The target is 7,8-dihydroneopterin aldolase from Chitinophagaceae, an enzyme of folate biosynthesis. Its binding site spans a short helix and neighboring strands and loops.

Target sequence: MYSIHLNNCRFYAFHGMHEEETTVGAPFEVSLRADFEVESAIKSLKETINYVEVFDCVRSHFGRAVPLLETLARQIVDDVYQLDPRIRKIEINIVKLNPPIAGFTGTIGVSYAKTF

Starting 66-residue minibinder: SPDDAFIEEESPKVEEALDHGDGSPEIVRRFMRIFFERFPNNPEATQRFRQYVIRLLRRRRRRRRR

At the start, binder helices 2 and 3 cover the target's Tyr12, Phe14 and Val24, while binder Arg58 and Arg61 form salt bridges with target Glu20 and Glu19. All structures and binding effects here are predicted by computation, and none has been measured.

Step 1 introduces R29L, which underperforms the starting design in silico and is dropped. Binder Arg29 lies against target Phe14 and hydrogen-bonds to the backbone of target Thr22. The mutant has no reliably modelled pose, but leucine's side chain cannot make that bond, a plausible cost.

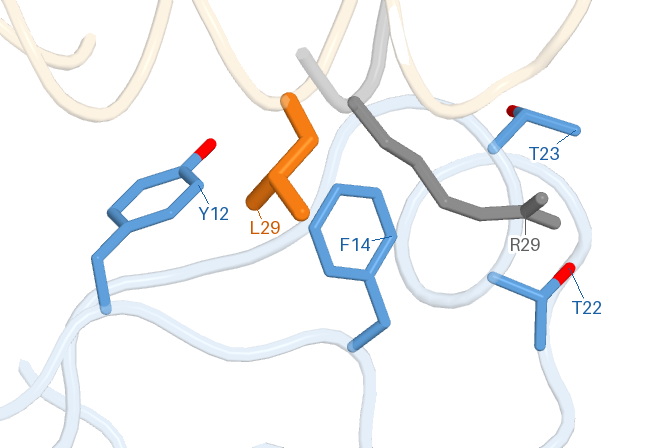
R29L, with the old side chain gray, the new one orange, and target Tyr12, Phe14, Thr22 and Thr23 blue. Each close-up shows one of several predicted models, with close polar atoms joined by dashes; only those that persist from model to model count as bonds in the text.

In step 2, R33I/F36L/L57Q/R58D also underperforms the start. Binder Arg33 and Phe36 cover the target's Phe14 and Arg10 to Tyr12, and Arg58 pairs with target Glu20. Aspartate might repel that glutamate, but with four mutations and an uncertain pose, the cause stays open.

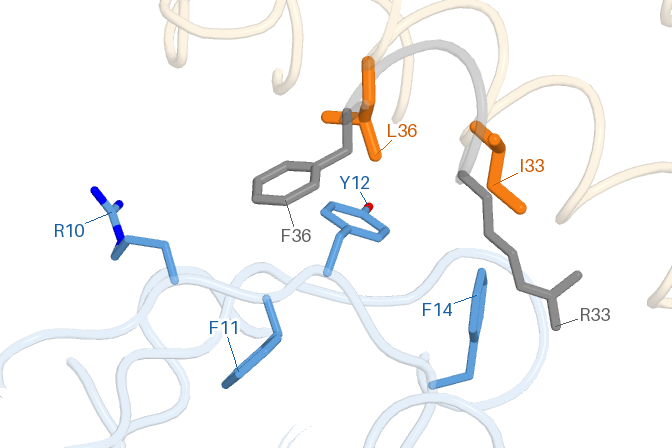
F36L and R33I beside target Arg10, Phe11, Tyr12 and Phe14.

Step 3, V28W, underperforms the start in silico. Binder Val28 sits in helix 2 against target Thr23 and Val24. Tryptophan may be too bulky there, though no dependable complex emerges to show it.

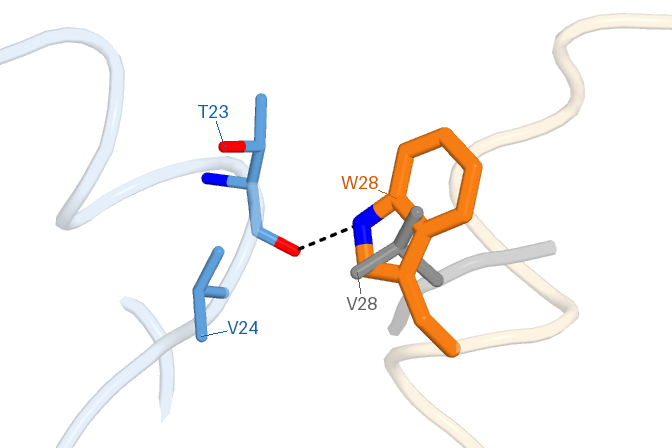
V28W beside target Thr23 and Val24.

Step 4 combines V28S/R29M/R50I/V53I and underperforms, leaving the start in place. All four binder positions touch the target's Thr22 to Gly25 stretch. The new pose is unresolved, but neither methionine nor isoleucine can replace the arginines' hydrogen bonds to the target backbone. No single mutation can be blamed.

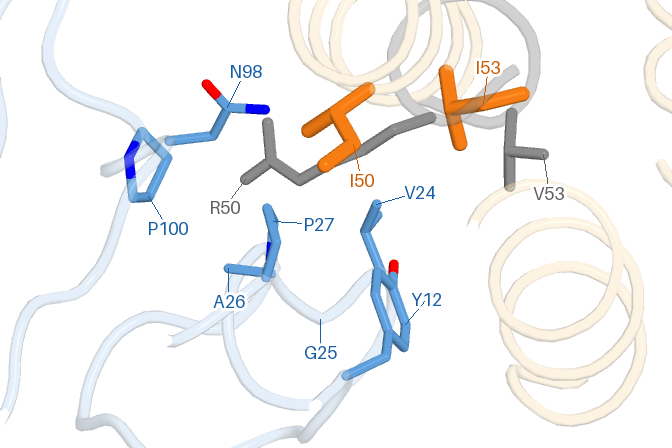
R50I and V53I near target Val24, Gly25 and Asn98.

Step 5, P25K/R50M, outperforms the start in silico and becomes the best design so far. Binder Pro25 only grazes target Thr23, whereas Lys25 rests against Thr22 and Thr23 and hydrogen-bonds to the former. In helix 3, Met50 trades arginine's bonds to the backbone of target Gly25 and Asn98 for packing against Val24, Ala26, Pro27 and Asn98. A flexible nonpolar chain seems suited to this largely nonpolar patch, although either mutation could supply the gain.

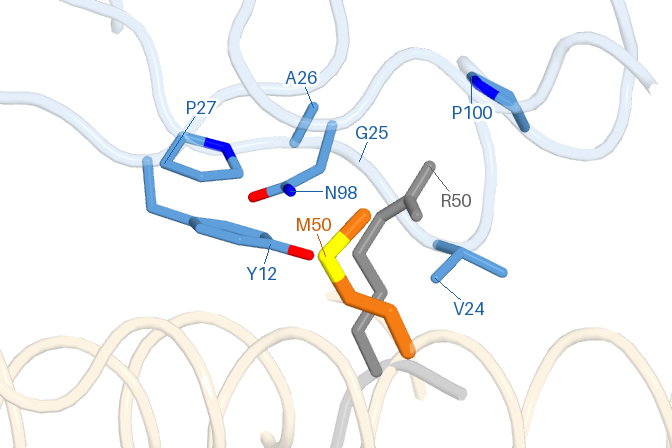
R50M among target Val24, Ala26, Pro27 and Asn98.

Step 6, I27T, roughly matches the best design so far and is not kept. Neither side chain at this helix 2 position holds a contact with the target, consistent with the flat result.

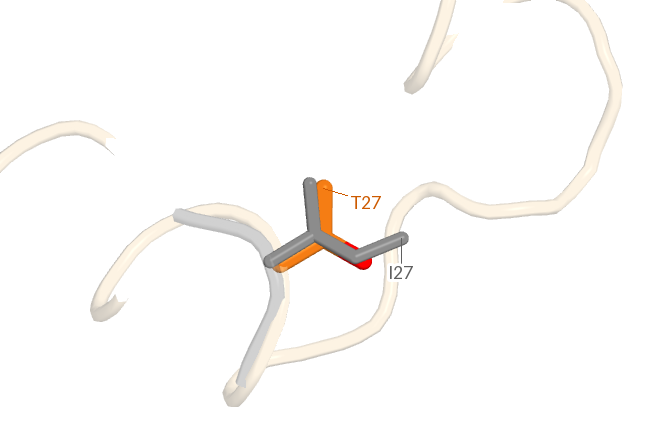
I27T, with no target residue near enough to draw.

With R29S/P40K/M50V/L57R, step 7 underperforms in silico and is discarded. The mutant cannot be placed with confidence. Serine and valine may be too short to reach the target surfaces covered by binder Arg29 and Met50, and Arg57 puts a charge where leucine meets target Thr23.

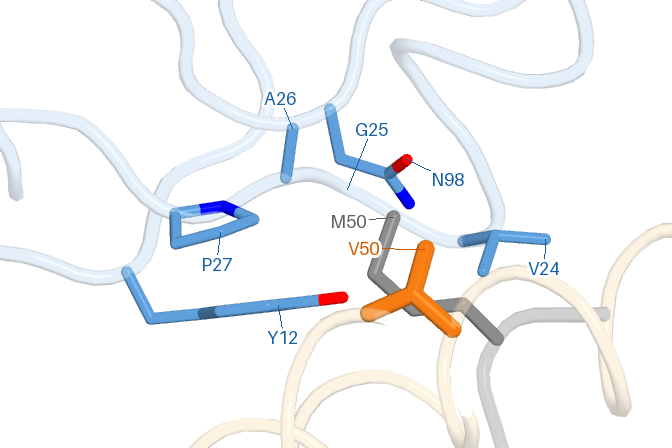
M50V near target Val24, Ala26, Pro27 and Asn98.

Step 8 tests R29Q, which performs about level with the best design so far and is not adopted. Glutamine retains both the contact with target Phe14 and the bond to the Thr22 backbone. Set beside R29L, this suggests that a hydrogen-bond donor with enough reach matters more than charge.

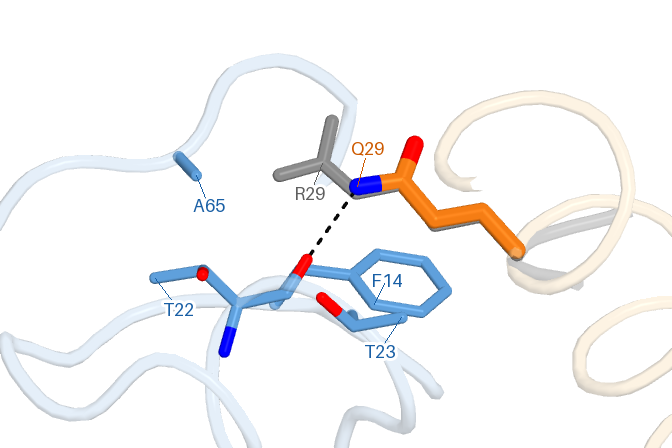
R29Q beside target Phe14, Thr22 and Thr23.

In step 9, R29Q/P43L/Q47D/I54R outperforms the step 5 design in silico, and all four mutations carry forward. Binder Leu43 reaches target Arg10, Pro27 and Leu97, where proline has no lasting contact. Binder Arg54 keeps isoleucine's contacts with target Glu20 and Val24, touches Pro100 and adds a salt bridge to Glu20. Gln29 and Asp47 preserve the hydrogen bonds to target Thr22 and Asn98. The added packing and charge pairing are likely contributors, but neither is tested alone.

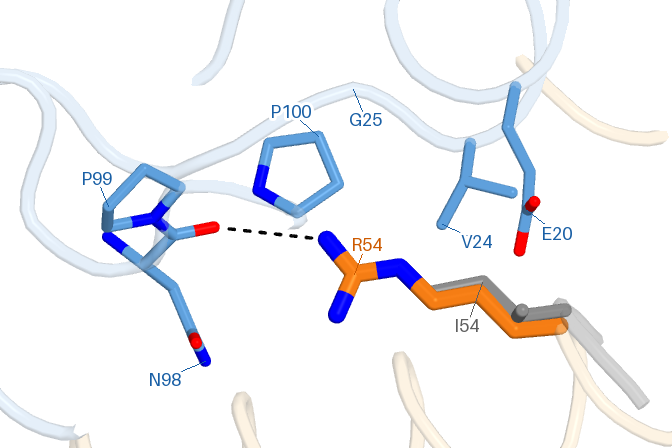
I54R near target Glu20, Val24 and Pro100.

Step 10, P12A, outperforms that design and is retained. Neither residue at this helix 1 position engages the target. Elsewhere, the backbone of binder Pro40 gains a hydrogen bond to target Arg10, while binder Leu57 leaves target Thr23. These shifts do not clearly explain the result; replacing proline may steady the helix.

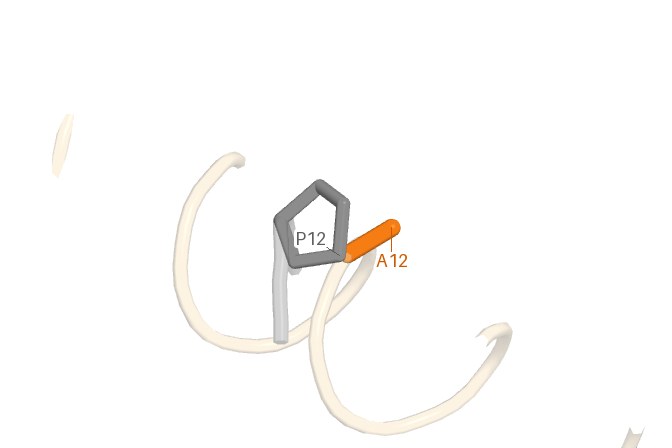
P12A, with no target residue within drawing range.

Step 11 brings K25Q/M50Y, which underperforms by a wide margin in silico and is rejected. Binder Lys25 by now also forms a salt bridge with target Glu19; glutamine loses this and the Thr22 bond, touching only Thr23. Of methionine's target partners, Tyr50 retains only Val24, and binder Met32, Leu43 and Thr46 also lose packing. The rigid ring may fit poorly, though the lost charge could matter as much.

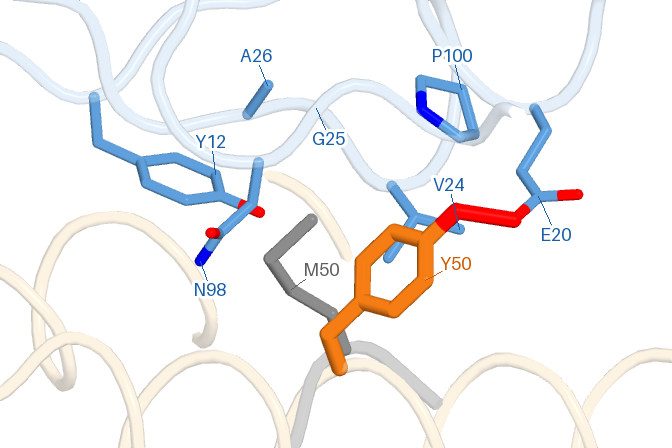
M50Y near target Tyr12, Val24, Ala26 and Asn98.

Step 12, E9R/M32V/T46V/R60H, heavily underperforms the best design so far and is dropped. Binder Val32 loses methionine's reach to target Val24, and Val46 loses threonine's contact with target Tyr12. Binder positions 9 and 60 make no stable target contact before or after, so thinner central packing is the likelier explanation.

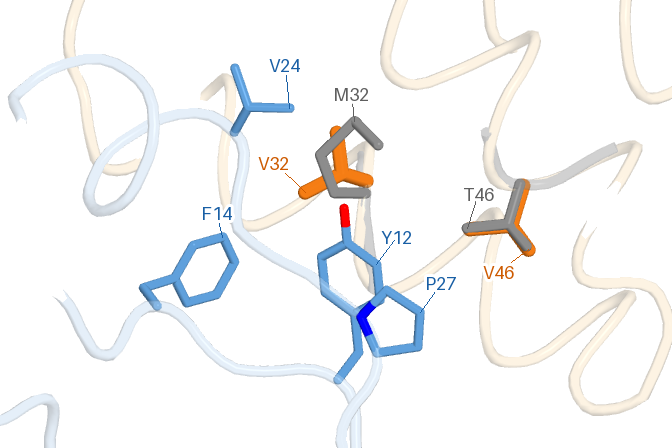
M32V and T46V with target Tyr12, Phe14, Val24 and Pro27.

In step 13, V28R underperforms markedly in silico, so valine stays. Arginine only brushes target Thr23, and nearby binder Lys25 loses its links to target Glu19 and Thr22. Together with V28W, this suggests there is little room for a large side chain.

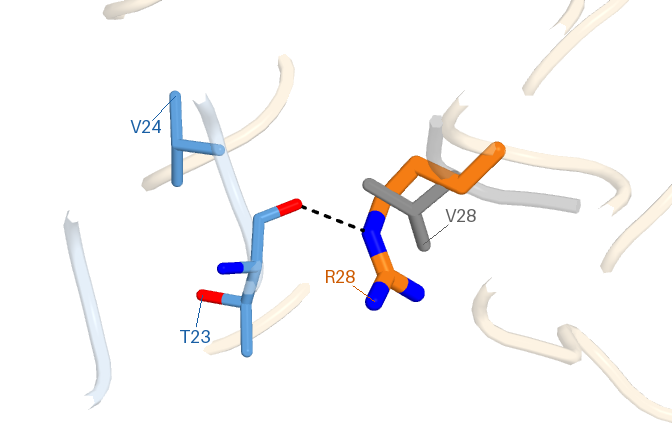
V28R beside target Thr23 and Val24.

Step 14 applies N41K/R54E/R58F/R61Y, which underperforms and is set aside. Binder positions 54 and 58 both lose their salt bridges to target Glu20, and neither new aromatic residue settles against the target. Binder loop position 41 still only skims target Arg10. Lost charge pairing probably contributes.

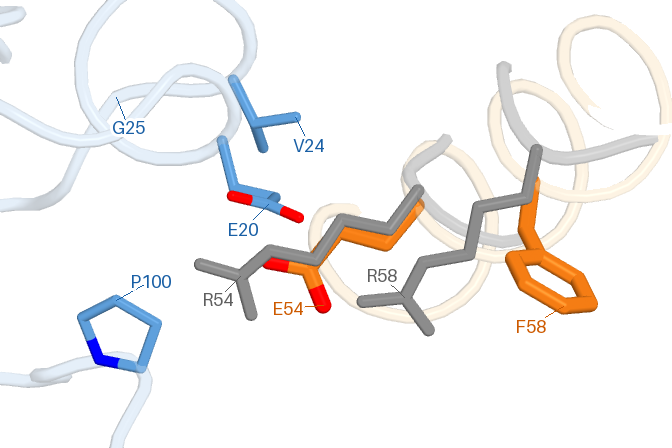
R54E and R58F near target Glu20, Val24 and Pro100.

Step 15, Q29S/M50W, greatly underperforms in silico and is not kept. No trustworthy pose results. Serine may fall short of glutamine's bond to target Thr22, and tryptophan may crowd methionine's place beside target Val24, Ala26 and Pro27.

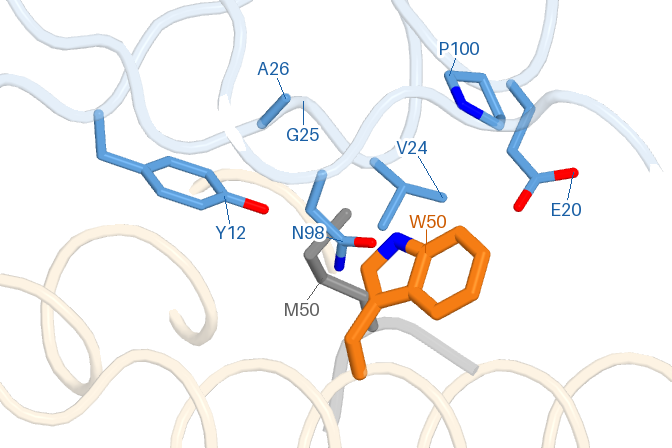
M50W near target Tyr12, Val24, Ala26 and Asn98.

Step 16, F36W, outperforms the best design so far in silico and is kept. In binder helix 2, Trp36 maintains contact with target Tyr12 and Pro27 and exchanges Phe11 for Arg10. The broader ring may suit the arginine side chain, apparently outweighing the loss of binder Pro40's hydrogen bond and Thr46's contact with target Pro27.

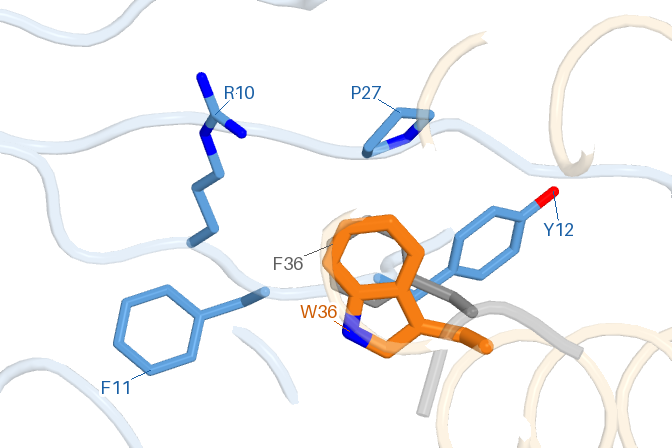
F36W beside target Arg10, Phe11, Tyr12 and Pro27.

The overall best design carries P12A/P25K/R29Q/F36W/P43L/Q47D/R50M/I54R. It far outperforms the start in silico, and its interface is predicted with confidence.

Final sequence: SPDDAFIEEESAKVEEALDHGDGSKEIVQRFMRIFWERFPNNLEATDRFMQYVRRLLRRRRRRRRR

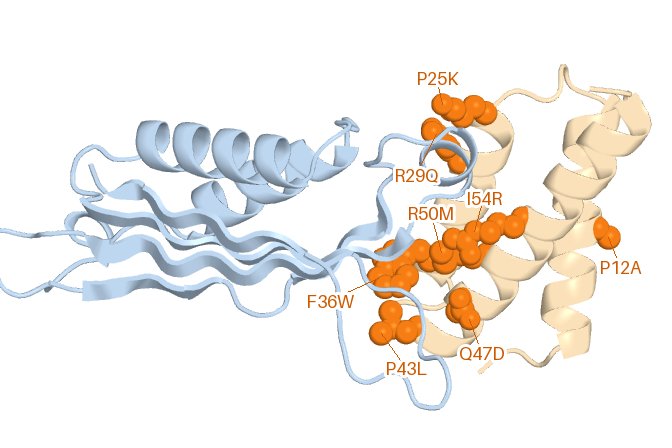
The final complex, with the target pale blue, the binder pale orange and side chains that differ from the start as orange spheres.

The predictions favor a binder with a nonpolar center: Met32 and Trp36 over target Tyr12 and its neighbors, Leu43 beside target Pro27 and Leu97, and flexible Met50 across target Val24, Ala26 and Pro27. Binder Thr46 adds packing against target Tyr12, and compact Val28 fits target Thr23. Around this center, they favor a long hydrogen-bond donor, glutamine or arginine, at binder position 29, and positive residues facing the target's acidic helix: Lys25 toward target Glu19, and Arg54, Arg58 and Arg61 toward target Glu20. Away from the interface, alanine is preferred to proline at binder position 12.

Single mutations argue against large residues at binder position 28 and leucine at 29. Less certainly, because they appear only in combinations, the predictions also disfavor aromatic rings at 50, a shorter side chain at 32 and removal of the positive charges facing the target's glutamates.